Scientist: The starting design is an antibody Fv against 3-demethoxyubiquinol 3-hydroxylase from Alphaproteobacteria, with each chain numbered sequentially.

Target: MLDKTHIHNIIRVDHAGEYGAKRIYEGQIDFIKNPAMKMQIKEMLEHELEHLEYFENKIKTDHIRPTILLPFWHVAGYGLGAVTALLGDKMAMACTAAVETVIESHYQKQLDELAEGELKNSITKFQADEAHHKEIAIEEKALEAPLYGVFAKLIKTGSKTAIWLSERF

Starting design: VH: EVQLVESGGGLVQPGGSLRLSCAASGFTISDYRMSWVRQAPGKGLEWVATIMRRGGLIYYLDSVKGRFTISRDSSKNTLYLQMNSLRAEDTAVYYCAPDDRYYFAYWGQGTLVTVSS VL: DIQMTQSPSSLSASVGDRVTITCKASQNIYRRLAWYQQKPGKAPKTLIYLSSLLYTGVPSRFSGSGSGTDFTLTISSLQPEDFATYFCLQNNRSPLTFGQGTKVEIK

The predicted pose of the binder on its target:
Amino acid sequence: MLDKTHIHNIIRVDHAGEYGAKRIYEGQIDFIKNPAMKMQIKEMLEHELEHLEYFENKIKTDHIRPTILLPFWHVAGYGLGAVTALLGDKMAMACTAAVETVIESHYQKQLDELAEGELKNSITKFQADEAHHKEIAIEEKALEAPLYGVFAKLIKTGSKTAIWLSERF
Amino acid sequence: EVQLVESGGGLVQPGGSLRLSCAASGFTISDYRMSWVRQAPGKGLEWVATIMRRGGLIYYLDSVKGRFTISRDSSKNTLYLQMNSLRAEDTAVYYCAPDDRYYFAYWGQGTLVTVSS
Amino acid sequence: DIQMTQSPSSLSASVGDRVTITCKASQNIYRRLAWYQQKPGKAPKTLIYLSSLLYTGVPSRFSGSGSGTDFTLTISSLQPEDFATYFCLQNNRSPLTFGQGTKVEIK
Repeated sequence: MLDKTHIHNIIRVDHAGEYGAKRIYEGQIDFIKNPAMKMQIKEMLEHELEHLEYFENKIKTDHIRPTILLPFWHVAGYGLGAVTALLGDKMAMACTAAVETVIESHYQKQLDELAEGELKNSITKFQADEAHHKEIAIEEKALEAPLYGVFAKLIKTGSKTAIWLSERF
Repeated sequence: EVQLVESGGGLVQPGGSLRLSCAASGFTISDYRMSWVRQAPGKGLEWVATIMRRGGLIYYLDSVKGRFTISRDSSKNTLYLQMNSLRAEDTAVYYCAPDDRYYFAYWGQGTLVTVSS
Repeated sequence: DIQMTQSPSSLSASVGDRVTITCKASQNIYRRLAWYQQKPGKAPKTLIYLSSLLYTGVPSRFSGSGSGTDFTLTISSLQPEDFATYFCLQNNRSPLTFGQGTKVEIK
């Protein structure tokens, strides 16, 4: 059974992750030129906004401190989204696939330790949404992005570092 | 308690128009992705249209694109389907449902639209 | 667009029988498939989502399996209330598409 402090840390880091994903998609939307791709990214953003709303309500209701790193994720997420969208549809989708892979794996670790209940049920659905964003990104040729292997590794490493920092601060 | 009540169906001639309404209670319709699904008598189910949560994204079945318009009125908590240039193939029971991205968990009772000379 | 093909289109079975219904997608839909049950004059009811997860309140005699393009709904021991039409739905990509349905009739 997880204690209250551990549950608060889970909600804090998940809030940070959903906020970062929101900012990535916002940056992509502002610079992606393909109208069909823009619509797809807007749909993904709506899903992230639903997840973010859930964690924001938990923070408010349970009096949980949000991460002090939110201002950094606010800028960094948008920058990553904007830059990858300027590099083209495949690069934007490679960013999405890499980030969503890390988030999906992170949620799985939490689900393995959470007791049955409302929080676990919610995170299960959120994880399925993140997996779907990854699946869509791969279908939209994320793996064909220039230097995909190196690029994906950099994004995954950055995302894991962001999660690690948000867990602590 | 969640309730969805479709109305506005009826008999109409080809080329005519109808507006279907789906009145929701127990939840705020603008907070959810909403869909129309239809079923011709004795036939299978066919997705028709979806409006996303904030109203920025709308998707249509190709055969109804340009003829049907999905919309909602947040002040009345009601989803609409404006159907113009109706054809015999549009004859069906029309259901509205919140779309969870995994399934349609709750369906209304449906409203019958018959397009016949 | 993703086409969903169900088989069989109808079957006759007795109470207690094991019933298997299949659904085939024209392209990879991962596990993004739901199963519905519909009785005449009624709206569909959700049985299974994400290929294999039981919806709340659905009896454990219903099970789903599959990924990619081939999916199966199984009723382990058919009950009198299970005589209905069954549909699969892919919800991987728009347009959302249903299988044509499988009618399960009393023998």

How does it sit?

Colleague: On an acidic, helical surface. Heavy-chain CDR-H2 covers target E43, E46 and E50, CDR-H3 reaches K125 and D129, and the light chain lies near H132. Every structure here, and every verdict on whether binding rises, falls or holds, comes from computation rather than measurement.

Scientist: Take heavy-chain M52T and R54H with light-chain R32F. M52 rests against target E43 and E46, R54 makes a backbone hydrogen bond with E46, and R32 contacts A128 and H132 and salt-bridges E135. What happens?

Colleague: The modelled interface improves, making this the parent. T52 only grazes E46, H54 keeps the backbone bond and adds one to E53, and F32 lies against A128 and H132. Close-fitting rings may outweigh the lost charges, though no substitution is isolated.

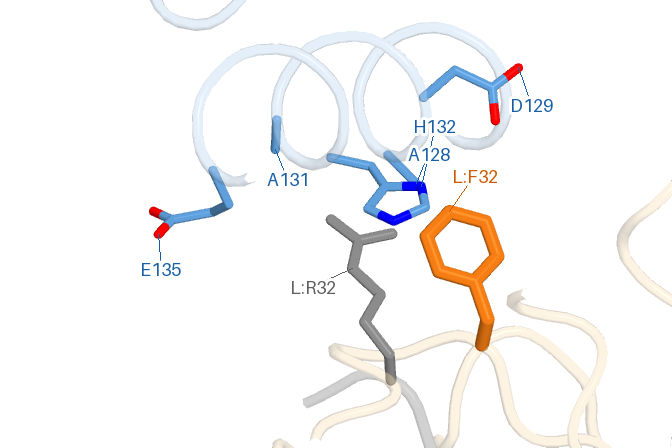
Light-chain R32F near target A128, H132 and E135, with the old side chain gray, the new orange and target residues blue. Here and below, any dashes link polar atoms that lie close in one sampled model; a bond that most other predictions lack is treated as absent in the text.

Scientist: What about heavy-chain R53S and Y102K with light-chain Y30N? R53 salt-bridges target E53, Y102 hydrogen-bonds to D129 and the K125 backbone, and Y30 touches H132, E135 and E139.

Colleague: That variant scores far below the parent. S53 hydrogen-bonds to target E50, K102 pairs with D129 and N30 bonds to E135. These polar contacts apparently cannot replace the lost packing and the bridge to E53.

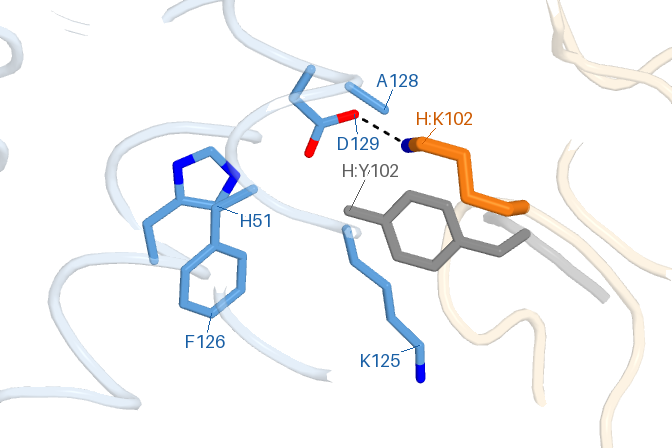
Heavy-chain Y102K beside target K125 and D129.

Scientist: Suppose those tyrosines change differently, heavy-chain Y102F and light-chain Y30R, alongside heavy-chain R101I. R101 leans on target H47 and salt-bridges E50 and D129.

Colleague: It is strongly disfavored by the calculation, which finds no reliable binding pose. Neither isoleucine nor phenylalanine can donate a side-chain hydrogen bond to D129, which may matter, but there are no contacts to check.

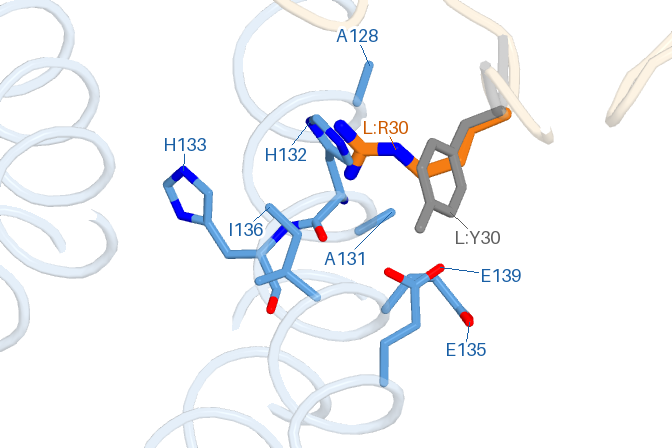
Light-chain Y30R laid onto the parent's pose, near target H132, E135 and E139.

Scientist: And heavy-chain H54Y with light-chain F32Y? H54 bonds to target E46 and E53, while F32 touches A128 and H132.

Colleague: The modelled interaction is essentially unchanged, so the parent stays. Y54 still bonds to E53, and Y32 bonds to D129 and the A128 backbone. The new bonds may merely repay the cost of stripping water from polar groups.

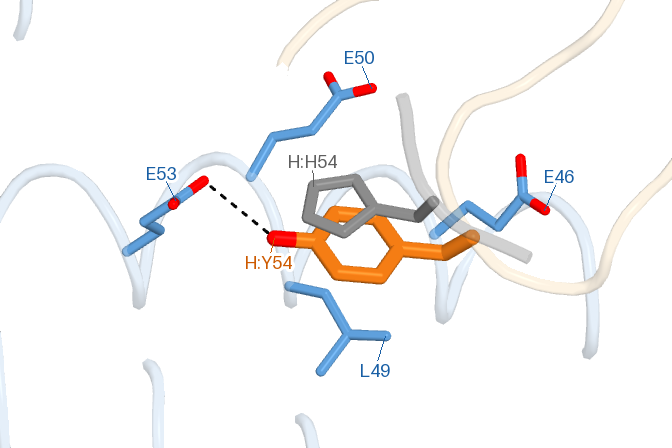
Heavy-chain H54Y among target E46, L49, E50 and E53.

Scientist: How about heavy-chain G55L and Y102H? G55 has no lasting contact, and Y102 sits against target K125 and D129, bonding to both.

Colleague: The modelled interaction gets stronger, and both substitutions carry forward. L55 settles against target K42, L45, E46 and L49, with a backbone bond to E46. H102 retains the K125 packing and the D129 bond. Covering that partly hydrophobic patch plausibly helps, though the two effects aren't separated.

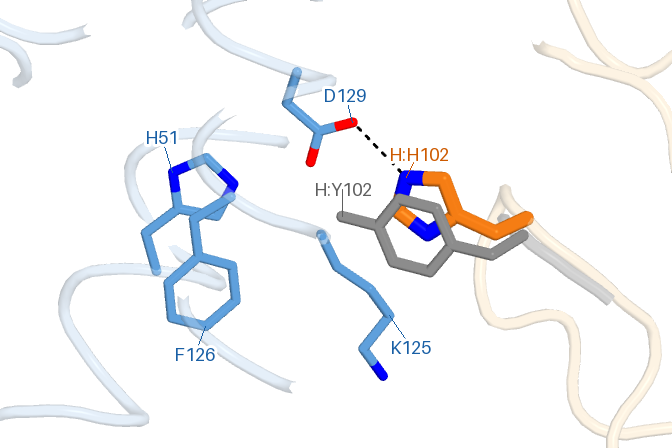
Heavy-chain Y102H beside target K125 and D129.

Scientist: Consider heavy-chain T52I, D100Q and Y103N. T52 now hydrogen-bonds to target E46, D100 salt-bridges K125, and Y103 brushes K125.

Colleague: The modelled interface deteriorates. I52 touches E46 without bonding, and Q100 and N103 make no lasting contact. Heavy-chain R53 also loses its backbone bond to E46, and H54 its bond to target E53. The combined loss of polar links probably hurts.

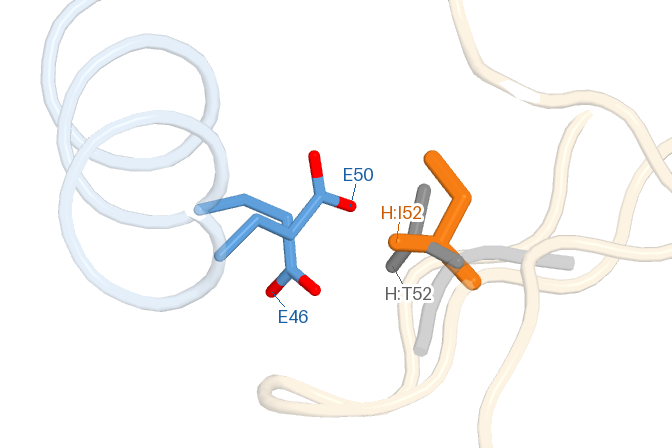
Heavy-chain T52I near target E46 and E50.

Scientist: What of heavy-chain G56Y and R101E with light-chain N92F? G56 skims target E46, R101 contacts H47, E50 and D129, and N92 hydrogen-bonds to H132.

Colleague: It scores level with the parent and isn't kept. Y56 still only skims E46. E101 bonds to H47 but gives up its salt bridges and sits near the like-charged E50. F92 spreads across H132, E135, I136 and E139, perhaps compensating.

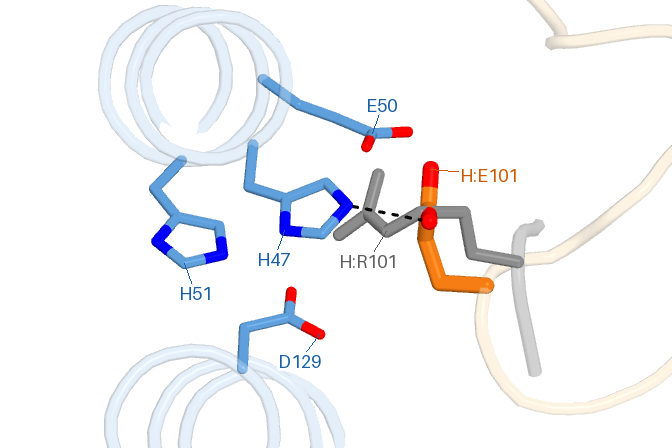
Heavy-chain R101E among target H47, E50 and D129.

Scientist: Then heavy-chain G56D and A105Y? G56 is at the edge of target E46, and A105 has no steady partner.

Colleague: Predicted binding holds about even, and the parent remains. D56 just brushes E46, and Y105 just brushes K125. Both seem too peripheral to matter much.

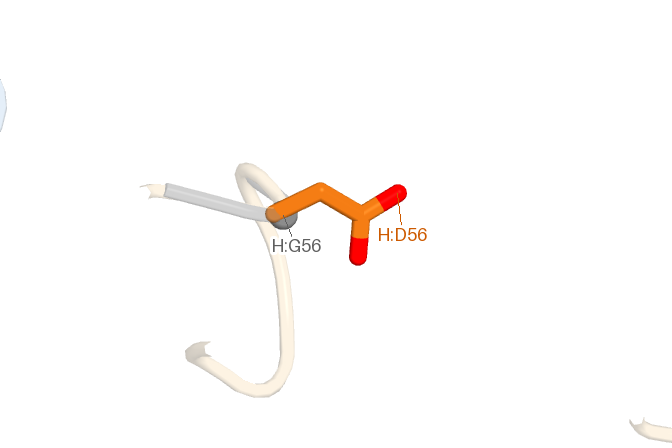
Heavy-chain G56D, with no target residue close enough to draw.

Scientist: And heavy-chain T28S with light-chain R31K, where neither original residue holds a contact?

Colleague: The calculation is indifferent, so neither is kept. The replacements are chemically similar and don't engage the target either.

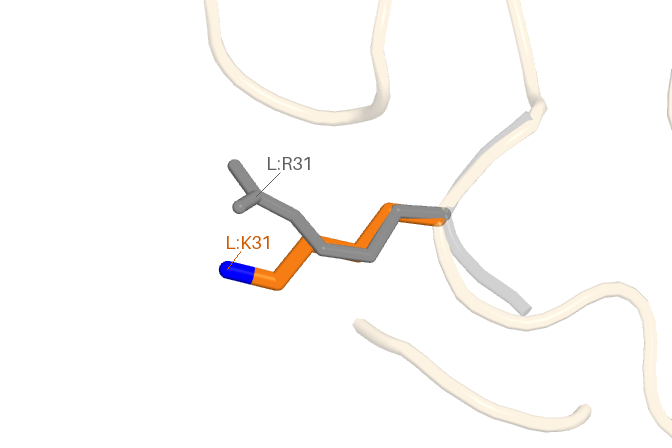
Light-chain R31K, with no target residue within drawing range.

Scientist: Take heavy-chain L57I with light-chain Y30T and F32L. L57 rests against target K42 and E43, Y30 against H132 and E135, and F32 against A128 and H132.

Colleague: The modelled interface is comparable, leaving the parent in place. I57 preserves leucine's contacts, T30 grazes E135, and L32 still meets H132. Neither light-chain ring appears essential.

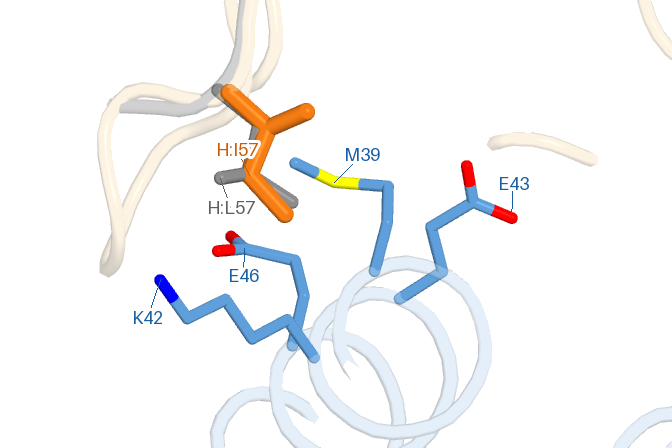
Heavy-chain L57I beside target M39, K42 and E43.

Scientist: What about heavy-chain R33Y and D99S with light-chain Y55E? None of those residues touches the target steadily in this parent.

Colleague: This variant is favored by the calculation and becomes the parent. Y33 lies against target E46, while S99 and E55 make no lasting contact. Heavy-chain R101 trades its E50 bridge for a bond to H132, and D100 sits near the like-charged E50. The added packing may help, but the contacts don't fully explain the gain.

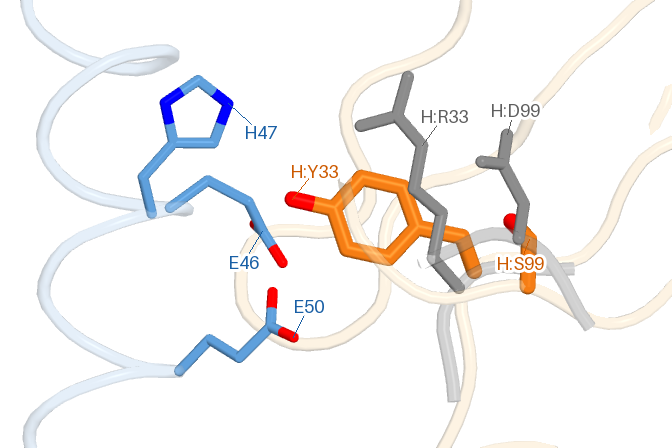
Heavy-chain R33Y and D99S near target E46, H47 and E50.

Scientist: How does heavy-chain L57D fare with light-chain L53V? L57 now covers target M39, K42 and E43, and L53 grazes T124.

Colleague: The modelled interaction gets much weaker. D57 salt-bridges K42 but loses the packing, heavy-chain Y59 loses its bond to E43, and V53 has no steady partner. A short, charged side chain probably suits this spot poorly.

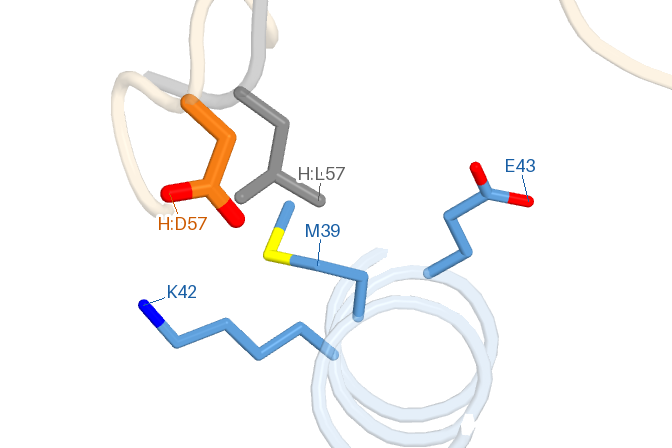
Heavy-chain L57D beside target M39, K42 and E43.

Scientist: And the opposite charge, heavy-chain L57K, with light-chain R31Y? L57 has those same contacts, and R31 brushes target T124.

Colleague: It scores far below the parent. K57 only skims M39, and Y31 holds no contact. With isoleucine tolerated and both charged variants disfavored, position 57 seems to need hydrophobic bulk against methionine and the carbon stems of K42 and E43, although each variant carries other substitutions.

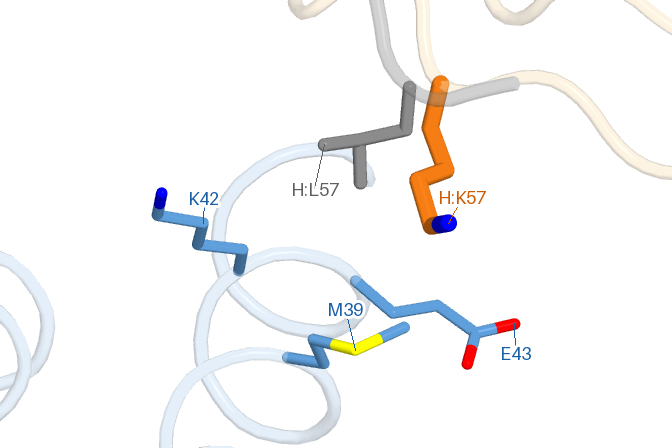
Heavy-chain L57K beside target M39, K42 and E43.

Scientist: What of light-chain L50V, L53V and N92L? L50 touches target K125 and A128, L53 grazes T124, and N92 bonds to H132.

Colleague: Predicted binding hardly moves, so the parent stays. V50 keeps K125, V53 meets N121, and L92 rests against H132. Tolerance of L53V here points to L57D as the likelier cause of that earlier drop.

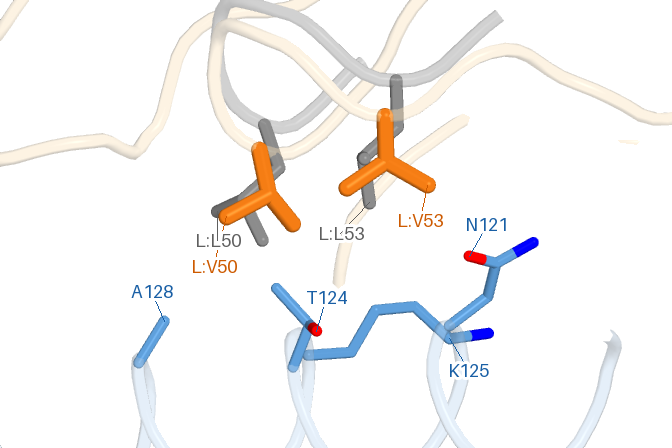
Light-chain L50V and L53V near target N121, T124, K125 and A128.

Scientist: And heavy-chain D100T with light-chain F32N? D100 salt-bridges target K125 but lies near E50, and F32 touches A128 and H132.

Colleague: The calculation rates it about equal, and it isn't adopted. T100 makes no lasting contact, and N32 only brushes H132. Relieving the repulsion from E50 may offset the losses.

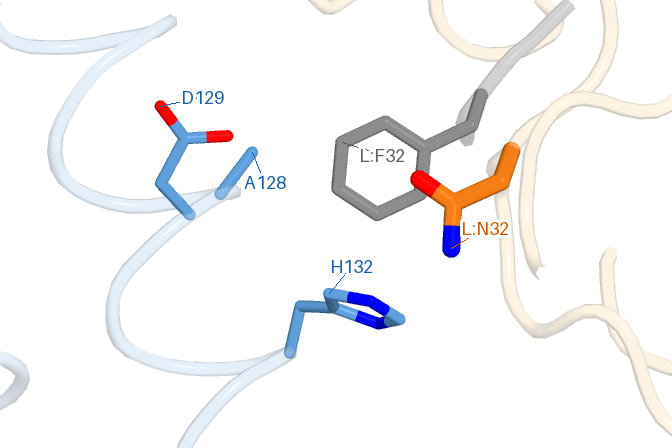
Light-chain F32N near target A128, D129 and H132.

Scientist: Which design is best overall?

Colleague: The one with heavy-chain R33Y, M52T, R54H, G55L, D99S and Y102H, plus light-chain R32F and Y55E. It scores far above the start, with a confidently predicted interface.

Final design: VH: EVQLVESGGGLVQPGGSLRLSCAASGFTISDYYMSWVRQAPGKGLEWVATITRHLGLIYYLDSVKGRFTISRDSSKNTLYLQMNSLRAEDTAVYYCAPSDRHYFAYWGQGTLVTVSS VL: DIQMTQSPSSLSASVGDRVTITCKASQNIYRFLAWYQQKPGKAPKTLIYLSSLLETGVPSRFSGSGSGTDFTLTISSLQPEDFATYFCLQNNRSPLTFGQGTKVEIK

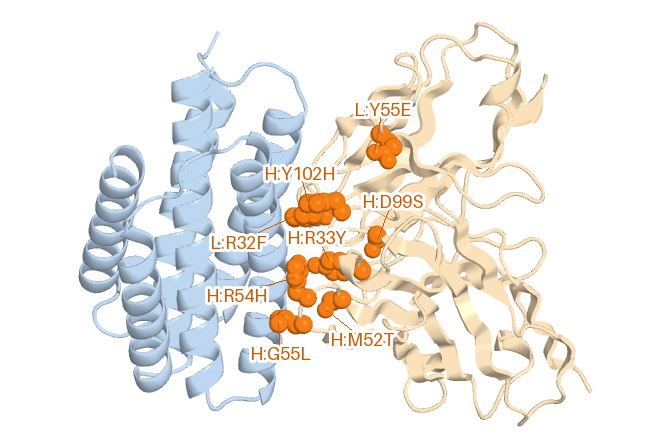
The final complex, target pale blue and binder pale orange, with side chains that differ from the start as orange spheres.

Scientist: So what does this target want?

Colleague: The predictions favor hydrophobic side chains at heavy-chain 55 and 57, covering the target helix from M39 to L49. Around them, they favor heavy-chain Y33 against E46, hydrogen bonds from T52 and the CDR-H2 backbone to E46, and R53 and a polar ring at 54 facing target E53. Heavy-chain 102 seems best as a ring that touches K125 and hydrogen-bonds to D129. The light chain covers H132 but accepts varied side chains at 32 and 92.

The predictions argue against charge at heavy-chain 57 and against removing several polar links together. Acidic as this surface is, a new salt bridge appears a poor trade for close packing.